# Nanobody recognition of a Thermosporothrix ester cyclase

The target is an ester cyclase from Thermosporothrix: MSSKAVVSQLVEAWNADDMVRFYDCFAEQCVFHSLEDFGLPPTLAGYRQIISAFVAGFSERRMTLLELVAQDERVAVLVREEGRHTGPWQGIAPTNKRVQFEEAAFYRLAHGKIVEWRLVANPAQLLHQLHS

The starting nanobody, numbered sequentially rather than by an antibody scheme: QVQLQESGGGLVQPGGSLRLSCAASGSVFRLNSMGWYRQVPGKERELVATIFRYGDTFFADSARGRFTISRGNAKNTVYLQMNNLKPEDTAVYYCWSFSYASGGTITWGQGTQVTVSS

A model of the two together, with the target as the first chain:
């Protein structure tokens, strides 16, 4: 399976709310850079924690692939994330507001699984929408 | 478990300033954020300001431009600098913290009274 196909499968699983298929795209020993900014270990277990928190806080979730660049085992994407704030998130009580934000993600693949992940995001964008 | 200790409240005239402090102790290494809520008697607590581990800050509309939030050198202490205080800022101010650990945990301090009156 091509590197591009694995990432497309990840997006499809997210949009289908199929979290088993979503997490199955990652190798057990995948390194999740960026998570230490949130007080989480850079592991799949840490990733499950922040993803579970987002899923609990937001319904009607949708990831739209805006850009994808792939070469060999590496894939970079720009995605638009959408959701509605219907549960508690980061200590903020539900506001019922719709949110939309963009993120860039960088993947490295081996043996059909993601083995390295890096996120470039602006968390303030989401916070501003919840309090504006 | 995290414990939060607040200080710095008091009585001040309109237009004055106060600085609140919140010291966190215990299992603080996984805190994602700390901040301040306030409560006027008979009303629900409302968010005032938040500072995140990753550096960003957030302020409620009522606080924006007048208040600042910062971390101390040890990073387990958070300060709320309140300038140009108004009578409507009178409330009990609660420090709080959030961690993703244990499925998301919020801890509250004991509260410190701020009274703005002439």
């Amino acid at each position: 399976m091509s590197s591009k196909a694995v990432v497309s499968q990840l997006v499809e699983a997210w949009n289908a709310d199929d979290m088993v298929r979503f997490y199955d795209c990652f190798a057990e020993q995948c390194v999740f850079h960026s998570l230490e900014d949130f007080g989480l270990p850079p592991t799949l277990a840490g990733y499950r924690q922040i993803i579970s928190a987002f899923v609990a806080g937001f319904s009607e979730r949708r990831m739209t692939l805006l850009e994808l660049v792939a070469q060999d085992e590496r894939v970079a994407v720009l995605v638009r994330e959408e959701g509605r704030h219907t549960g508690p998130w980061q200590g903020i009580a539900p506001t019922n507001k719709r949110v939309q934000f963009e993120e860039a993600a960088f993947y490295r693949l081996a043996h059909g699984k993601i083995v390295e992940w890096r996120l470039v995001a602006n968390p303030a964008q989401l916070l501003h929408q919840l309090h504006s | 478990q995290v414990q939060l200790q607040e200080s710095g409240g008091g009585l001040v005239q309109p237009g004055g300033s106060l600085r609140l402090s919140c010291a966190a102790s215990g299992s603080v290494f996984r805190l994602n954020s700390m901040g301040w809520y306030r409560q006027v008697p008979g009303k629900e607590r409302e968010l005032v300001a938040t500072i995140f581990r990753y550096g960003d800050t957030f302020f409620a509309d009522s606080a924006r431009g007048r208040f600042t939030i910062s971390r101390g050198n040890a990073k387990n202490t958070v300060y709320l600098q309140m300038n140009n205080l108004k009578p409507e800022d009178t409330a009990v101010y609660y420090c709080w913290s959030f961690s993703y650990a244990s499925g998301g945990t919020i801890t509250w301090g004991q509260g410190t009274q701020v009274t703005v009156s002439s």

All structures and binding effects described here are predicted by computation, not measured in experiments.

## CDR3 and the surface around target F38

The first trial makes Y100V in the binder's CDR3. The tyrosine rests against target F38, L40, I50, A53 and Q90, and hydrogen-bonds to Q90. The mutation is expected to reduce affinity sharply, so the starting design remains the reference, the best design so far. The variant has no reliable binding geometry, probably because a short, branched valine cannot span this largely hydrophobic patch.

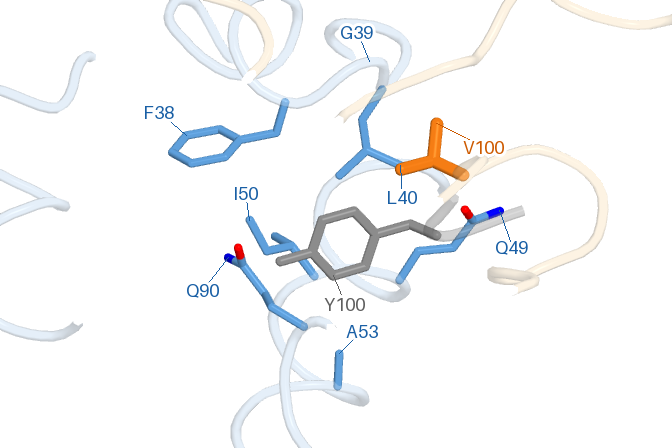
Y100V overlaid on the reference pose near target F38, L40, I50 and Q90, with the old side chain gray, the new one orange and target residues blue. Only one of the repeated predictions is pictured each time, with dashes for its possible hydrogen bonds; the text counts only contacts that most of the models share.

Next, A101I enlarges a CDR3 alanine that only grazes target Q49. The modelled interaction gets much weaker. No dependable complex emerges, and the small original contact does not explain the loss, although the loop may lack room for isoleucine.

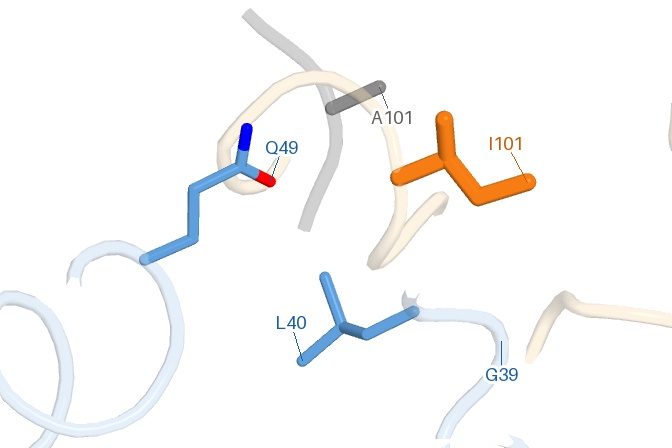
A101I overlaid on the reference pose beside target G39, L40 and Q49.

N32R/Y100G removes the tyrosine side chain from its hydrophobic patch and replaces CDR1's N32, which lightly touches target D37, F38 and Q90. Predicted affinity falls steeply, and the binder's placement becomes uncertain. Losing the ring could be enough to account for this, but the arginine's effect cannot be separated.

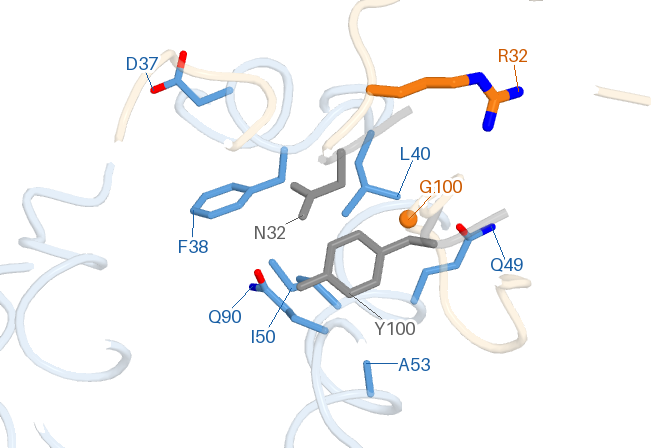
N32R/Y100G superimposed on the reference pose, with target D37, F38, L40 and Q90.

Y100R puts a long, charged side chain where the tyrosine meets target F38, L40 and I50. This is expected to reduce affinity greatly. With no settled pose, new contacts are unknown, but a flexible cation is probably a poor partner for these nonpolar residues.

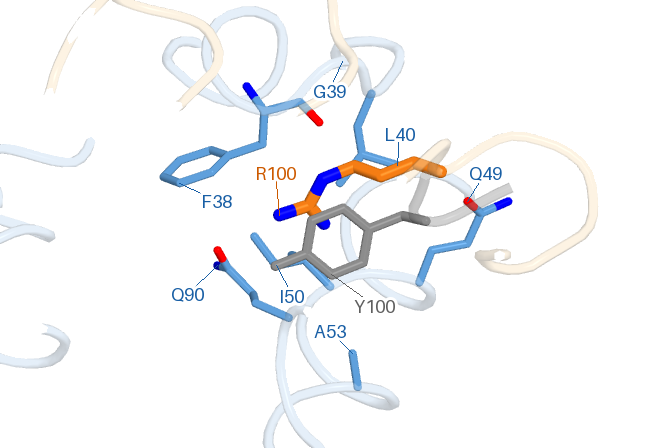
Y100R overlaid on the reference pose among target F38, L40, I50 and Q90.

## Contacts around target Q90, P123 and L127

In CDR2, Y54L/D56G changes a tyrosine lying against target D37, F38 and P123, and an aspartate that brushes target P123 and A124. The modelled interaction gets weaker, with no clear docking arrangement. Lost ring contact or a glycine-loosened loop could each be responsible.

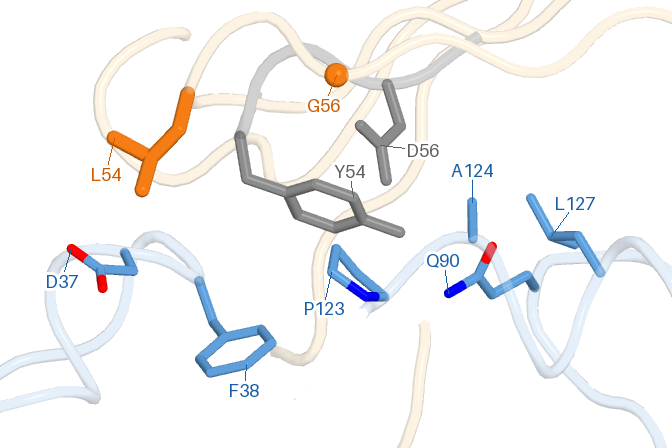
Y54L/D56G near target D37, F38, P123 and A124.

F98V shortens a CDR3 residue that leans on target Q90. A large reduction in affinity is predicted. The variant cannot be placed reliably, which suggests that this position needs a broad side chain to reach the target loop.

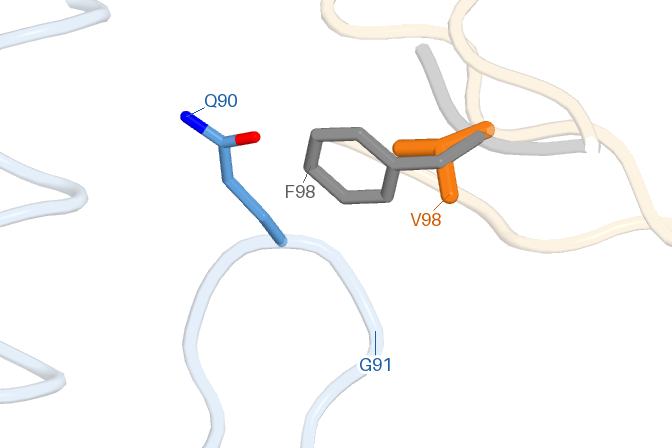
F98V superimposed on the reference pose beside target Q90 and G91.

F52H exchanges one ring for another in CDR2, where phenylalanine contacts target L127. The computed interaction weakens markedly and its geometry is unresolved. The smaller, more polar imidazole probably covers the leucine less well than a six-membered ring does.

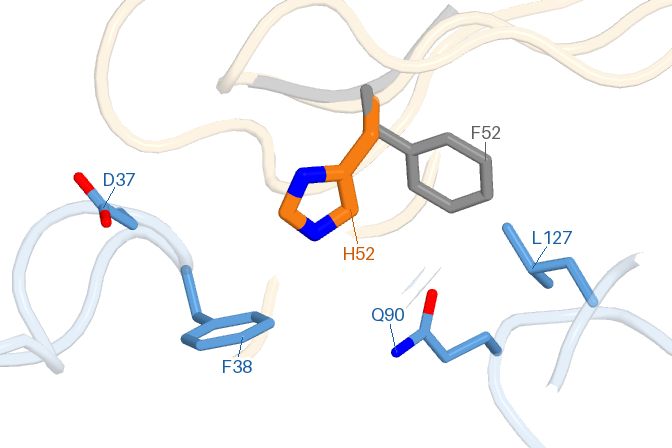
F52H overlaid on the reference pose near target F38, Q90 and L127.

N32S trims the CDR1 asparagine at the edge of target D37, F38 and Q90. The mutation is expected to reduce affinity substantially, and it leaves no trustworthy pose. Such light contacts hardly explain so large an effect; the asparagine may help shape the binding loops.

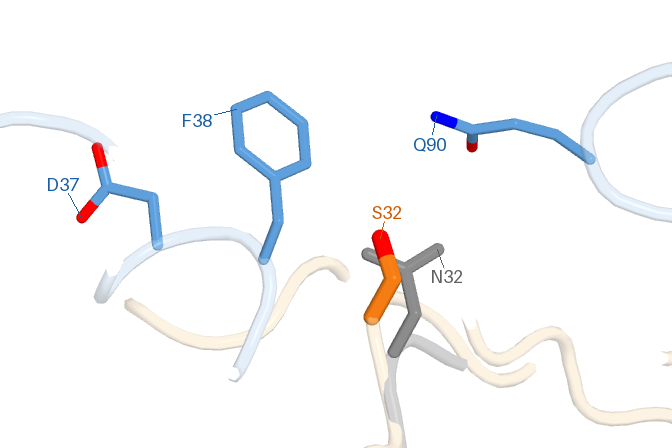
N32S beside target D37, F38 and Q90.

Y100L places leucine where the binder's tyrosine bridges the hydrophobic patch and target Q90. The modelled interaction becomes far weaker, so the starting design is still the reference. No well-defined complex results. Taken with valine, this suggests that hydrophobicity alone cannot replace a flat aromatic face.

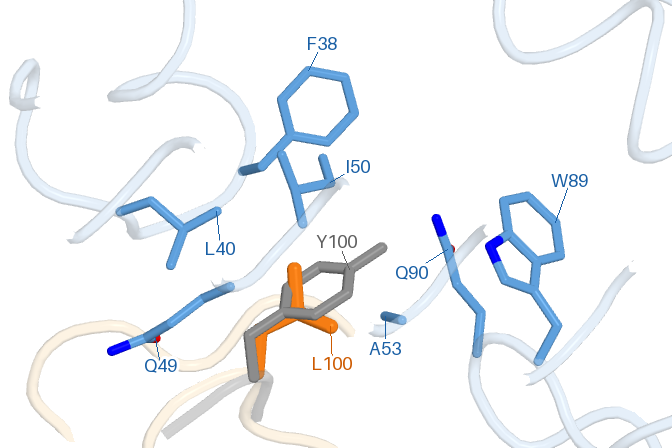
Y100L overlaid on the reference pose among target F38, L40, I50, W89 and Q90.

D56E/F98W lengthens both the CDR2 aspartate skimming target P123 and A124 and the CDR3 aromatic residue on target Q90. The pair is expected to enhance affinity, and this design becomes the reference. W98 spreads across target W89, Q90 and G91, while E56 only grazes target A124. Binder S33 gains a hydrogen bond to target Q90, and binder R53 gains one to the target's D37 backbone. In exchange, R53 loses packing against target G39, and binder Y54 against target F38 and P123. Wider coverage by the indole is a plausible cause, though neither mutation is tested alone.

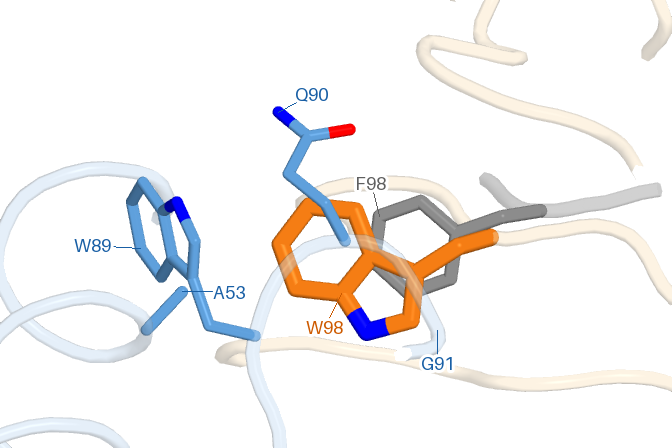
F98W with target A53, W89, Q90 and G91.

R53S/W98Q replaces that tryptophan on the target's W89–G91 loop, along with the CDR2 arginine that touches target F38 and bonds to the D37 backbone. Expected affinity drops far below that of the reference. The binding mode is uncertain, perhaps because two separate footholds are disturbed at once.

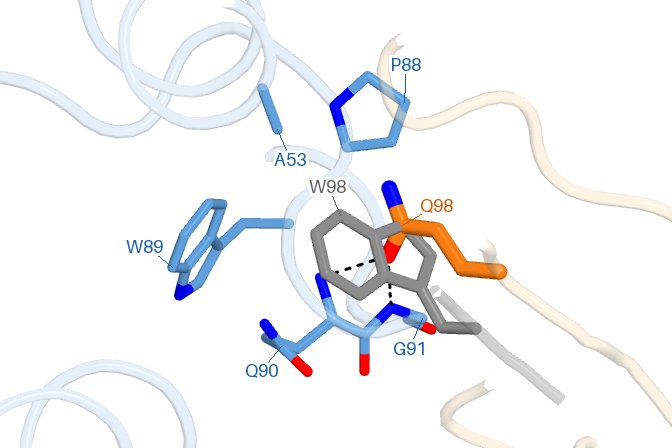
W98Q beside target P88, W89, Q90 and G91.

## CDR1, CDR2 and the target helix bearing H131

F29S removes a CDR1 ring that makes only glancing contact with target G39. Predicted affinity is essentially unchanged, and the reference keeps F29. The serine has no persistent target contact. Binder R30 gains a hydrogen bond to target Q49, while binder R53 loses its bond to the target's D37 backbone. The ring appears to contribute little to the interface.

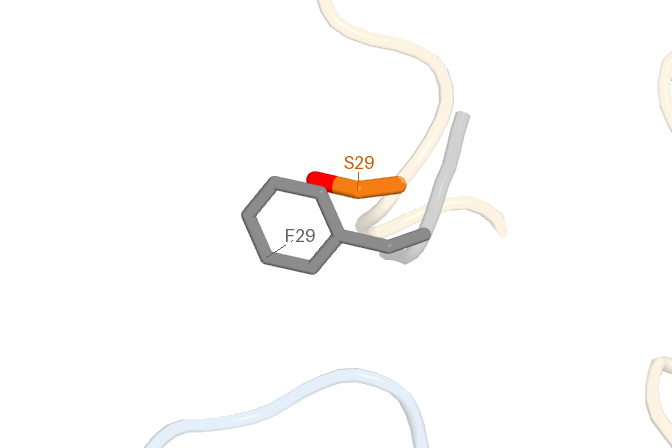
F29S, with no target residue near enough to be drawn.

F52Y adds a hydroxyl to the CDR2 ring, which in the current reference contacts target Q90, P123 and L127. The modelled interaction gets stronger, and Y52 joins E56 and W98 in the reference. The tyrosine no longer rests on target P123, but keeps Q90 and L127 and hydrogen-bonds to target H131. Binder Y100 also picks up contact with target Q49. Unlike histidine, tyrosine preserves the six-membered ring while adding a polar tip, which probably explains the difference.

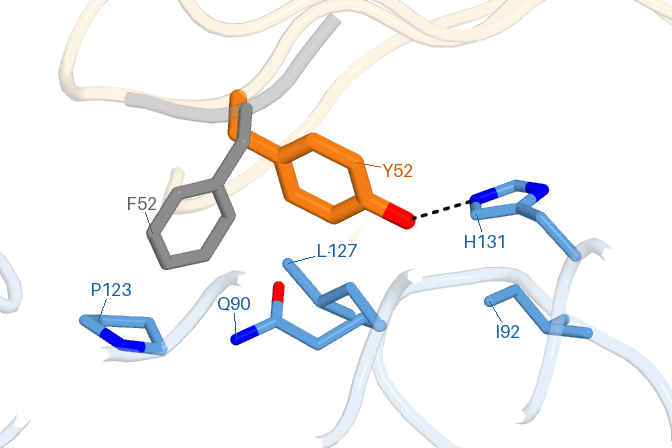
F52Y among target Q90, P123, L127 and H131.

S33W replaces a CDR1 serine that hydrogen-bonds to both the backbone and the side chain of target Q90. A severe loss of affinity is predicted, with no reliable placement of the binder. Tryptophan removes the bonding hydroxyl and probably crowds a closely fitted spot.

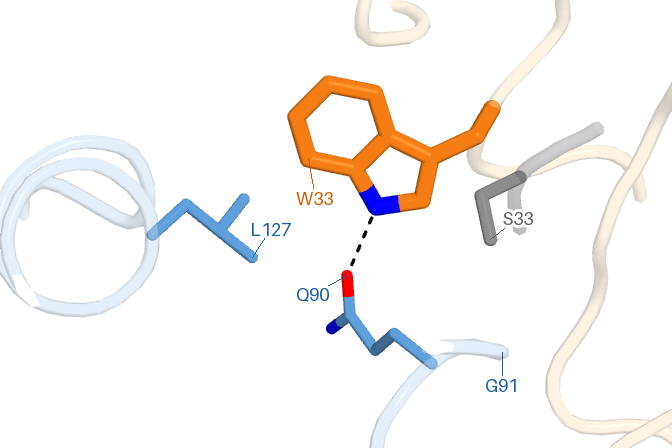
S33W near target Q90, G91 and L127.

## The aromatic residues of CDR2 and CDR3

Y52K/Y100Q changes two binder tyrosines. Y52 touches target Q90 and L127 and bonds to H131; Y100 now touches target F38, L40, Q49, I50, A53 and W89 and bonds to Q90. The computed interaction gets far weaker and has no definite geometry. Flexible polar chains probably cannot replace the rings' packing, though each mutation's share is unknown.

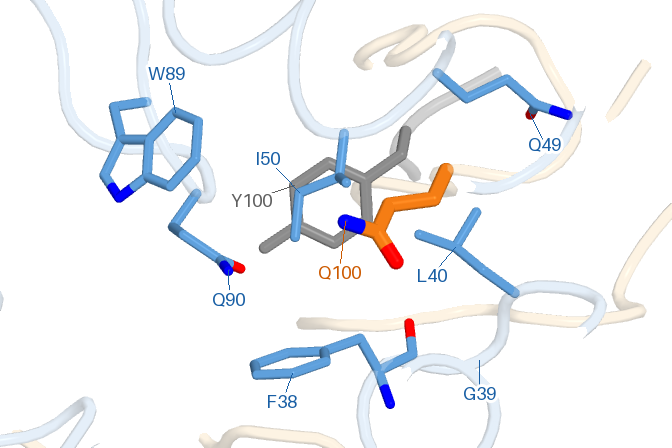
Y100Q overlaid on the reference pose near target F38, L40, I50, W89 and Q90.

F58W/Y100F enlarges the CDR2 ring lying on target L127, H128 and H131, and removes the hydroxyl from the CDR3 tyrosine bonded to target Q90. Together they are expected to enhance affinity, and both enter the reference. W58 rests on target H131, while F100 contacts target F38, L40, I50, W89 and Q90. The backbone of binder S102 gains a hydrogen bond to target Q49, and binder N32 loses bonds to target Q90 and the F38 backbone. The ring at position 100 seems to matter more than its hydroxyl, but the gain cannot be assigned to either mutation.

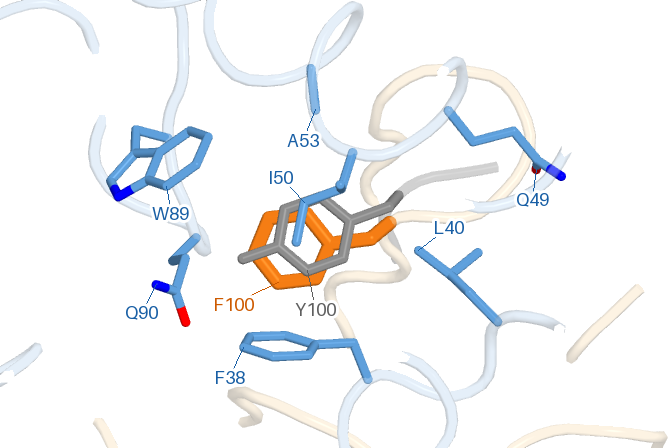
Y100F among target F38, L40, I50, W89 and Q90.

## The interface as a whole

The best design carries F52Y/D56E/F58W/F98W/Y100F. Its interface is modelled with confidence, and its predicted interaction is much stronger than that of the starting nanobody.

Its sequence is: QVQLQESGGGLVQPGGSLRLSCAASGSVFRLNSMGWYRQVPGKERELVATIYRYGETWFADSARGRFTISRGNAKNTVYLQMNNLKPEDTAVYYCWSWSFASGGTITWGQGTQVTVSS

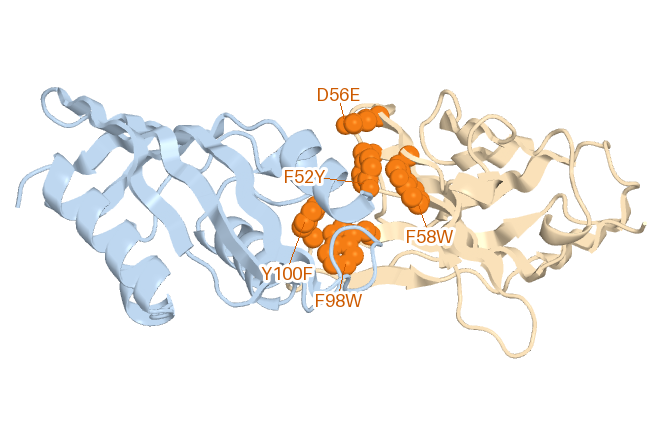
The final complex, with the target pale blue, the binder pale orange and side chains that differ from the start as orange spheres.

The predictions favor aromatic side chains gathered around target Q90 and the hydrophobic surfaces beside it. Binder position 100 suits phenylalanine or tyrosine against target F38, L40 and I50. Position 98 suits a broad ring on the target's P88–Q90 stretch, and position 52 a tyrosine that covers target L127 and bonds to H131. Only F52Y shows a predicted benefit on its own; E56 with W98, and W58 with F100, are supported as pairs.

Around this core, the favored binder keeps R53 on target D37 and F38, Y54 on target P123, W96 on target Q90 and G91, and framework Y37 bonded to the target backbone at G91 and A93. Binder position 29 tolerates serine. The predictions argue against aliphatic or flexible polar replacements for the central rings, histidine at 52, serine at 32, and bulky residues at 33 or 101.